# Editing a minibinder against a ribonuclease P protein

The target is the ribonuclease P protein component from a Clostridiales bacterium.

Target sequence: MGGWGRALQRQYRLGPDRQFRYVYRRGCRVSGKDITLLYVRSRQKRVGFSVSKKVGGAVVRNRTKRLLREVFRPRMADLPNGLYVVIARPGLPSQTFLQLSQNVDGLLQKLIRTQSAEPRRDQGSRNP

Starting binder: SEEELKKIYKKLFKEAKKLIEKIVKEIDDVEEIKKEAAKLRAEYRKKARKAGFGQERLFSLMSKLLGVDYMLIEKKLQ

Folding the sequences together gives this model.
């Protein structure tokens, strides 16, 4: 079903490699079935997708990224501001769209719960 | 209160689900269905915020409504 969504809007795309490295270095980690989420507080709301080479060849990895963008796109309005890196692991391509959507919802609910419980000593780093 | 928010959650979900079912029943074009359902979810997001929903409860409601969209659209396409 390729008609579920357009590409993720540009305003929500995680930018240059330095933003990815920043999130990898500083991000809090939340893990779920075949997917790991890294998150850093920011006034920006950006998401990037990293698909492990263990997931498959280039075609499979590109399809996996597109699938994840379609899942995240309708959810962006309801996420807290911040920089997100979504890491796909080898089992992800075996999930149906509905299964992946449900798993992503559970992962994001876990993140939201975790962020509500964290003390706010400093504002998270502003986007460098 | 927590009990009031749970009651409002159930009410908003039930109302929105009925409207999504009507959209899917009355419109044939899938892209138009998605567009109308997204407008509906935006309206219920505003209602939920006005009712005092925090981020976790709001995300839960929006996720459930989005799931209803997915299932009804897939069923229509079979």
């Amino acid at each position: 079903m390729g008609g579920w969504g357009r590409a993720l809007q540009r305003q929500y795309r995680l930018g240059p490699d330095r933003q990815f490295r920043y999130v990898y270095r500083r991000g809090c980690r939340v893990s779920g079935k075949d997917i790991t989420l890294l998150y850093v507080r920011s006034r920006q709301k950006r998401v990037g997708f990293s698909v492990s080479k263990k997931v498959g060849g280039a075609v499979v990895r590109n399809r996996t990224k597109r699938l994840l963008r379609e899942v995240f796109r309708p959810r962006m309005a309801d996420l807290p501001n911040g920089l997100y890196v979504v890491i796909a692991r080898p089992g992800l391509p075996s999930q149906t769209f509905l299964q992946l959507s449900q798993n992503v919802d559970g992962l994001l609910q876990k993140l939201i719960r975790t962020q509500s419980a964290e003390p706010r000593r400093d504002q998270g780093s502003r986007n460098p | 209160s927590e009990e009031e928010l749970k009651k409002i959650y159930k009410k908003l979900f039930k109302e929105a689900k009925k409207l999504i079912e009507k959209i899917v029943k009355e419109i044939d074009d899938v892209e138009e269905i998605k567009k109308e359902a997204a407008k509906l979810r935006a309206e219920y997001r505003k209602k939920a915020r006005k009712a005092g929903f925090g981020q976790e409860r709001l995300f839960s409601l929006m996720s459930k409504l989005l799931g209803v969209d997915y299932m009804l659209i897939e069923k229509k396409l079979q």

All structures and binding outcomes here are computed predictions, with no experimental measurements behind them.

## E56→V + Y70→L

Q: Binder E56 forms a salt bridge with target R113, while binder Y70 lies against target W4, F97 and S101 and hydrogen-bonds to R75. If we make E56→V + Y70→L, both in helix 3, do we lose predicted affinity?

A: No, predicted affinity is roughly kept, and the starting design remains the incumbent, or best so far. V56 touches target I112 and R113, while L70 keeps only F97. Nonpolar contact may offset the lost polar bonds.

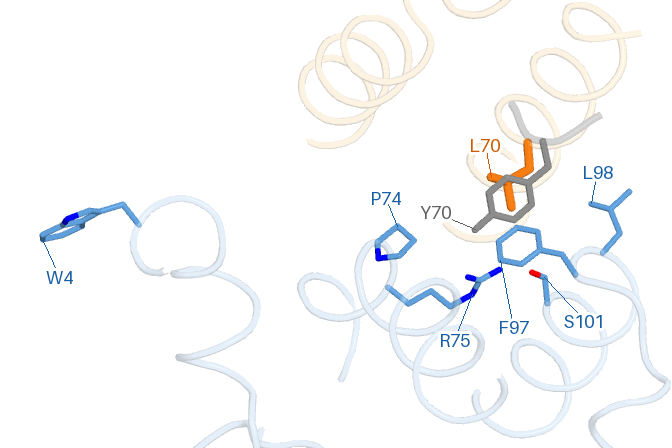
Y70→L, with the old side chain gray, the new one orange, and target residues including W4, R75 and F97 blue. The close-ups each come from a single predicted structure, whose polar contacts are dashed; the discussion ignores those that don't recur across predictions.

## F59→H

Q: Binder F59, in helix 3, nestles among target D78, L79, D105, L108, Q109 and I112. In the model, does F59→H tighten or loosen the complex?

A: It loosens the modelled complex greatly and is dropped. H59 hydrogen-bonds to the backbone of target D105 but loses D78 and L79, and binder Q55 parts from target P80 and I112. A smaller, more polar ring probably fills this largely hydrophobic site poorly.

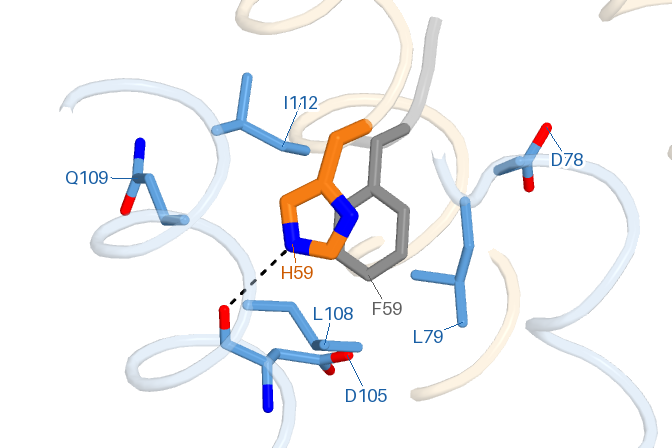
F59→H among target D78, L79, D105, L108, Q109 and I112.

## R45→K + R49→K

Q: In binder helix 2, R45 forms a salt bridge with target D78, and R49 grazes target A77. Tell me whether R45→K + R49→K affects binding.

A: It seems to: predicted binding weakens, so the incumbent stays. K45 keeps the bridge and hydrogen-bonds to the backbone of target A77, K49 makes no lasting contact, and binder F59 loses target D105. Lysine's shorter reach may shift the fit, but this variant cannot separate the edits.

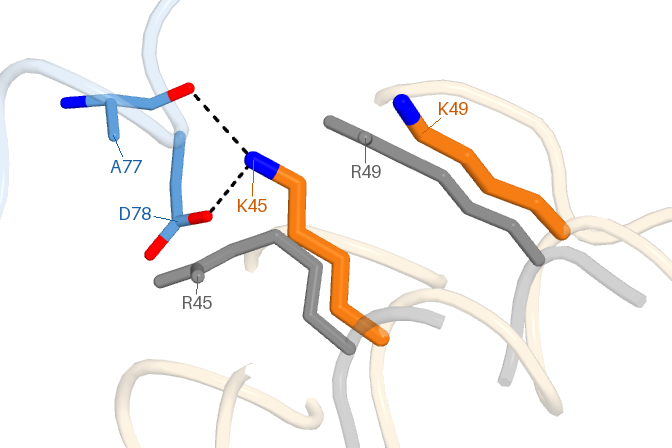
R45→K + R49→K beside target A77 and D78.

## S63→R + L77→V

Q: In binder helix 3, S63 touches target D105, and L77 has no stable target contact. If we make S63→R + L77→V, do we lose predicted affinity?

A: Yes, predicted affinity falls, and neither edit is kept. R63 touches target D105 without forming a salt bridge. Binder Q55 loses target I112, and binder F59 loses target D78. Arginine's bulk or valine's weaker helix preference could be responsible.

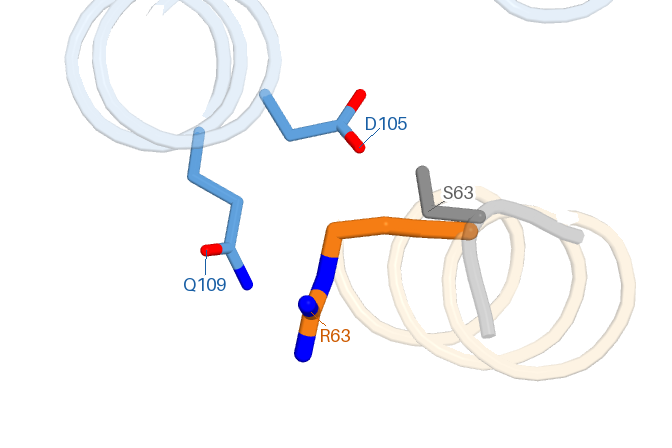
S63→R near target D105 and Q109.

## R49→K

Q: Binder R49 only brushes target A77. In the model, does R49→K alone tighten or loosen the complex?

A: Neither; the modelled complex is about as tight, and the incumbent stands. K49 has no persistent target contact. This suggests that the earlier double lysine variant suffers from R45→K, alone or in combination.

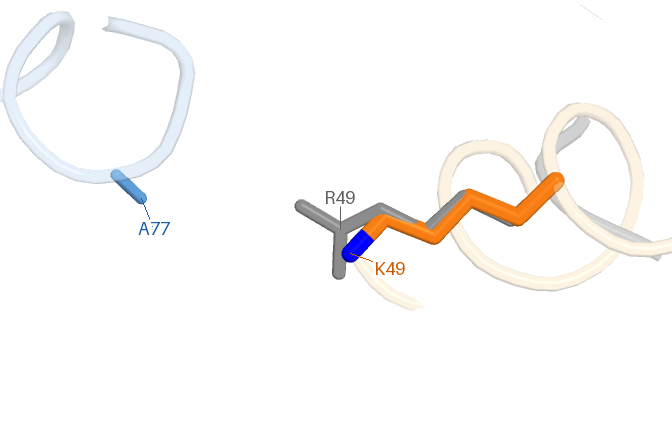
R49→K near target A77.

## S63→K + Y70→H

Q: Binder S63 meets target D105, and binder Y70 contacts target W4, R75, F97 and S101. Tell me whether S63→K + Y70→H affects binding.

A: It doesn't appear to in the prediction, so neither edit is adopted. K63 reaches target D105 and Q109, H70 retains only F97, and binder F59 loses target D78 and L79. Gains and losses may cancel. A positive charge at binder position 63 seems tolerable in this pairing.

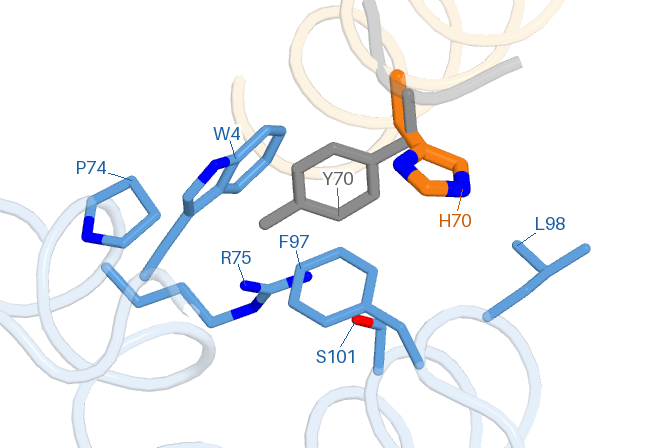
Y70→H with target W4, R75, F97 and S101.

## E31→D + Y70→E

Q: Binder E31, in helix 2, has no steady partner on the target. Binder Y70 hydrogen-bonds to target R75 and rests on W4, F97 and S101. If we make E31→D + Y70→E, do we lose predicted affinity?

A: No, we gain predicted affinity, and this variant becomes the incumbent. E70 forms a salt bridge with target R75, hydrogen-bonds to S101 and still touches F97. Binder E74 picks up target F97 and L98, although binder Q55 loses target I112 and binder F59 loses target D105. Since D31 stays off the interface, charge pairing at E70 is the likelier cause, but neither edit is isolated here.

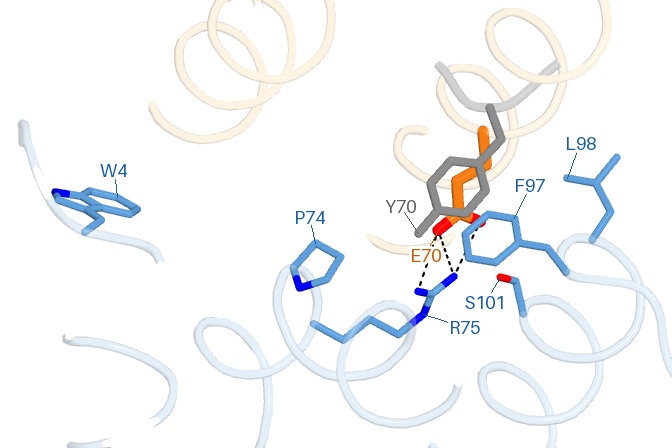
Y70→E with target W4, R75, F97 and S101.

## E56→H

Q: In the new incumbent, binder E56 lies against target I112 and forms a salt bridge with R113. In the model, does E56→H tighten or loosen the complex?

A: It loosens the modelled complex, so E56 stays. H56 touches the same residues, but a hydrogen bond replaces the salt bridge. Lost charge attraction may contribute, though valine's tolerance alongside Y70→L suggests the bridge is not always essential.

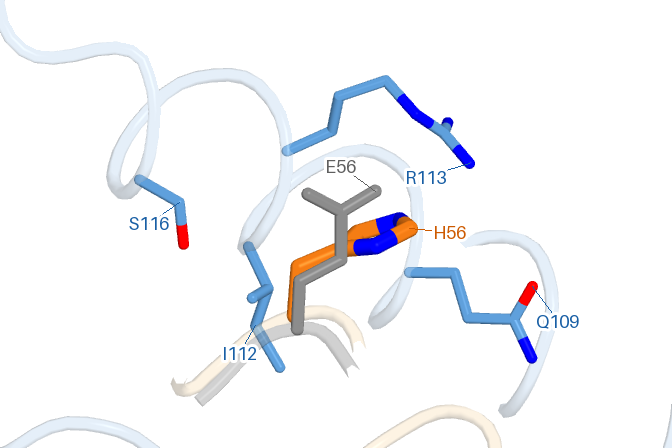
E56→H beside target I112 and R113.

## L58→N

Q: Binder L58, in helix 3, makes no consistent contact with the target. Tell me whether L58→N affects binding.

A: It doesn't appear to: computed binding is similar, and the incumbent holds. N58 adds a hydrogen bond to target D78. Such a bond may do little more than replace those both groups would make with water.

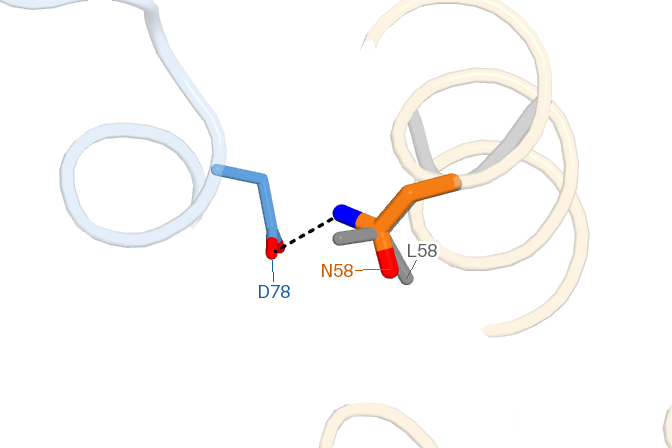
L58→N near target D78.

## F59→M

Q: Binder F59 now sits against target D78, L79, L108, Q109 and I112. If we make F59→M, do we lose predicted affinity?

A: Yes, predicted affinity falls sharply, and F59 is retained. M59 keeps target L108, Q109 and I112 but, like histidine, loses D78 and L79. Hydrophobicity alone seems insufficient: the site probably needs the breadth and rigidity of the phenyl ring.

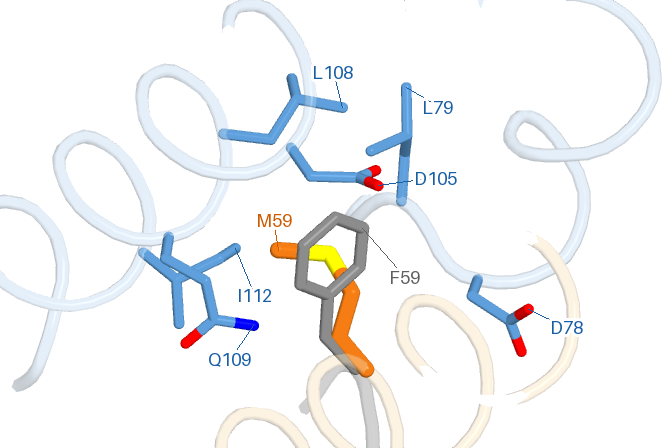
F59→M among target D78, L79, L108, Q109 and I112.

## Q55→L

Q: Binder Q55, in helix 3, rests on target P80. In the model, does Q55→L tighten or loosen the complex?

A: Neither; modelled binding is about the same, and Q55 stays. L55 touches target P80 and I112, while binder E74 loses target F97. The added nonpolar contact may be too modest to matter, or be offset by that loss.

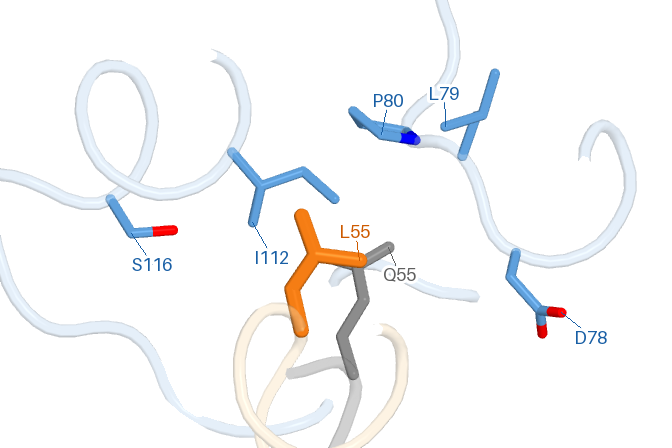
Q55→L beside target P80 and I112.

## R41→Q

Q: Binder R41, in helix 2, makes glancing contact with target P74. Tell me whether R41→Q affects binding.

A: Apparently not: predicted binding holds level, and the incumbent is unchanged. Q41 merely skims target M1. Neither side chain engages the target firmly, which probably explains the indifference.

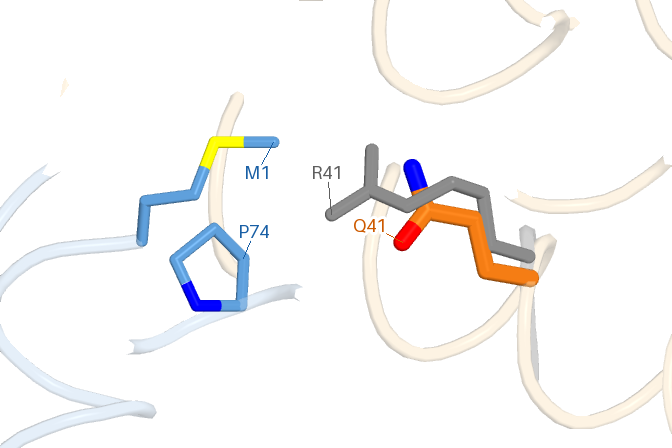
R41→Q with target M1 and P74.

## E70→L

Q: Binder E70 pairs with the charge of target R75, hydrogen-bonds to S101 and touches F97. If we make E70→L, do we lose predicted affinity?

A: Yes, predicted affinity drops, so E70 stays. L70 keeps only target F97. Binder E74 loses that same residue, while binder Q55 regains target I112. This single edit supports the inference that glutamate's polar bonds drive the gain from E31→D + Y70→E.

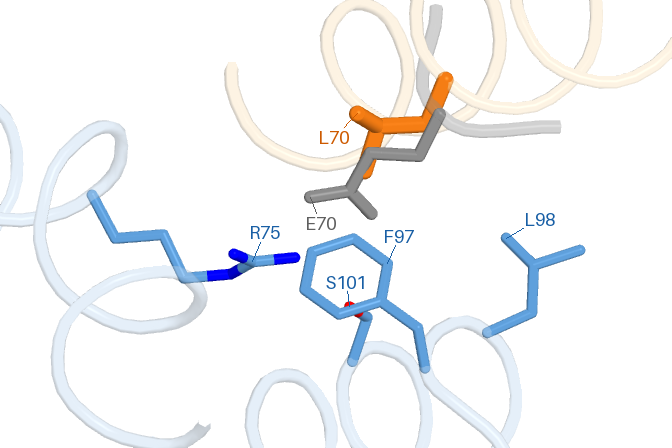
E70→L beside target R75, F97, L98 and S101.

## R45→Q + L66→Y

Q: Binder R45 forms a salt bridge with target D78, and binder L66, in helix 3, leans on target P74 and R75. In the model, does R45→Q + L66→Y tighten or loosen the complex?

A: Neither; the modelled complex is about as tight, and the incumbent remains. Both new residues hydrogen-bond to target D78, and Y66 keeps R75 but loses P74. Binder Q55 leaves target P80, and binder K34 nears the like-charged target R73. The hydrogen bonds may compensate for the lost bridge.

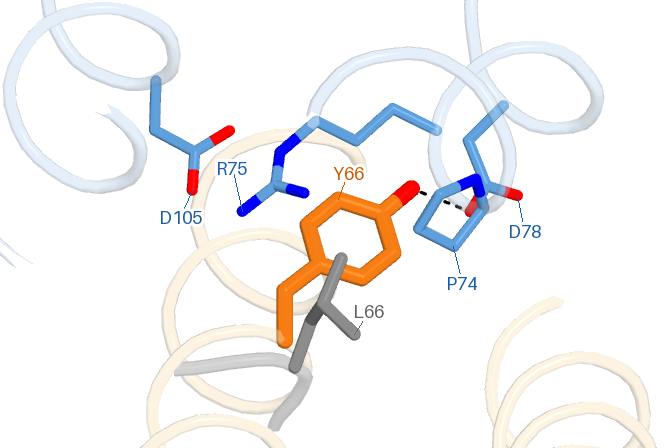
L66→Y with target P74, R75, D78 and D105.

## M62→Y + E70→Q

Q: Binder M62, in helix 3, lies against target D78, while binder E70 engages target R75, F97 and S101. Tell me whether M62→Y + E70→Q affects binding.

A: It seems to: predicted binding weakens greatly, and the variant is discarded. The binder cannot be placed reliably, so no new contacts are available to explain the result. Tyrosine may crowd the interface, and glutamine lacks the charge that pairs with target R75, but neither edit can be singled out.

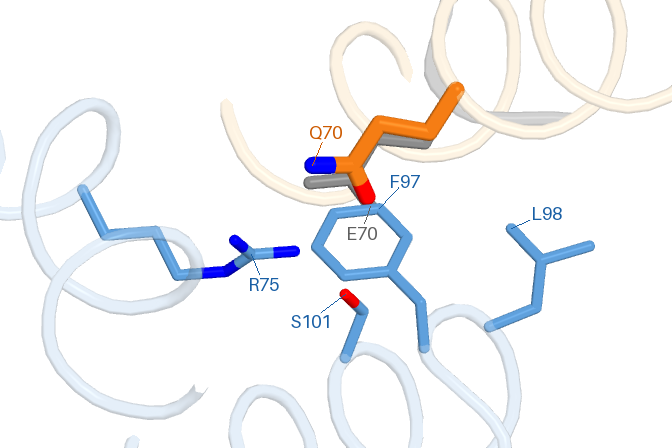
E70→Q, with the variant overlaid on the incumbent's pose, near target R75, F97, L98 and S101.

## G67→M

Q: Binder G67, in helix 3, has no side chain and no lasting target contact. If we make G67→M, do we lose predicted affinity?

A: No, predicted affinity rises, and this variant becomes the incumbent. M67 settles against target S101 and Q102, and binder M71 regains the contact with target L98 seen in the starting design. Methionine probably fills an empty space, and replacing flexible glycine may also steady the helix.

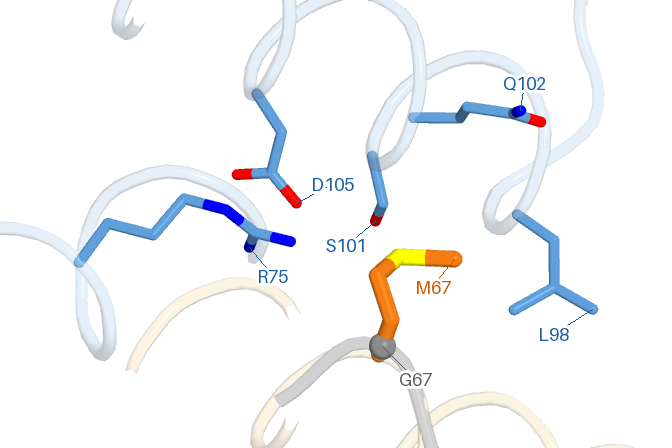
G67→M near target L98, S101 and Q102.

## The resulting design

The best design overall carries E31→D + G67→M + Y70→E. It is predicted to bind better than the starting design, and its interface is modelled with confidence.

Final binder: SEEELKKIYKKLFKEAKKLIEKIVKEIDDVDEIKKEAAKLRAEYRKKARKAGFGQERLFSLMSKLLMVDEMLIEKKLQ

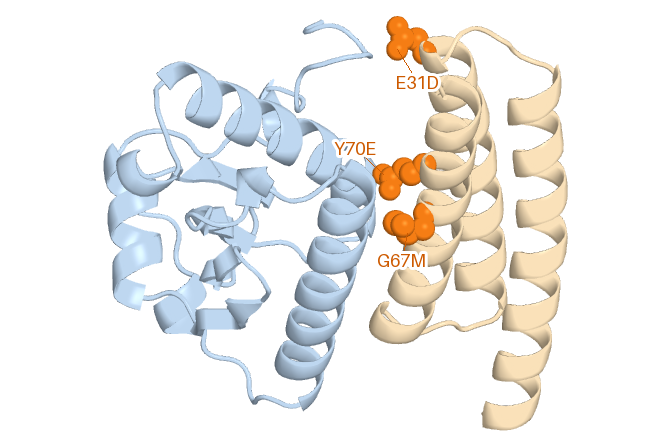
The whole final complex, with the target pale blue, the binder pale orange, and side chains that differ from the start as orange spheres.

## What this target wants from a binder

The predictions favor an interface carried mainly by binder helix 3. They prefer phenylalanine at position 59, spanning target D78, L79, L108, Q109 and I112. At position 70 they favor glutamate, which complements target R75 and hydrogen-bonds to S101. At position 67 they favor a side chain such as methionine that reaches target S101 and Q102.

Charge pairs appear to support this core: binder E56 with target R113, and binder R45, from helix 2, with target D78. Each can be replaced without predicted loss in one double variant, so neither looks indispensable. Binder M62, L66 and M71 supply further packing, though none is tested alone.

The predictions argue most clearly against histidine or methionine at binder position 59. They also disfavor histidine at 56, leucine in place of E70, probably lysine at 45, the pair S63→R + L77→V and, strongly, M62→Y + E70→Q. The edits tried at binder positions 41, 49, 55 and 58 make little predicted difference, even where they add a contact.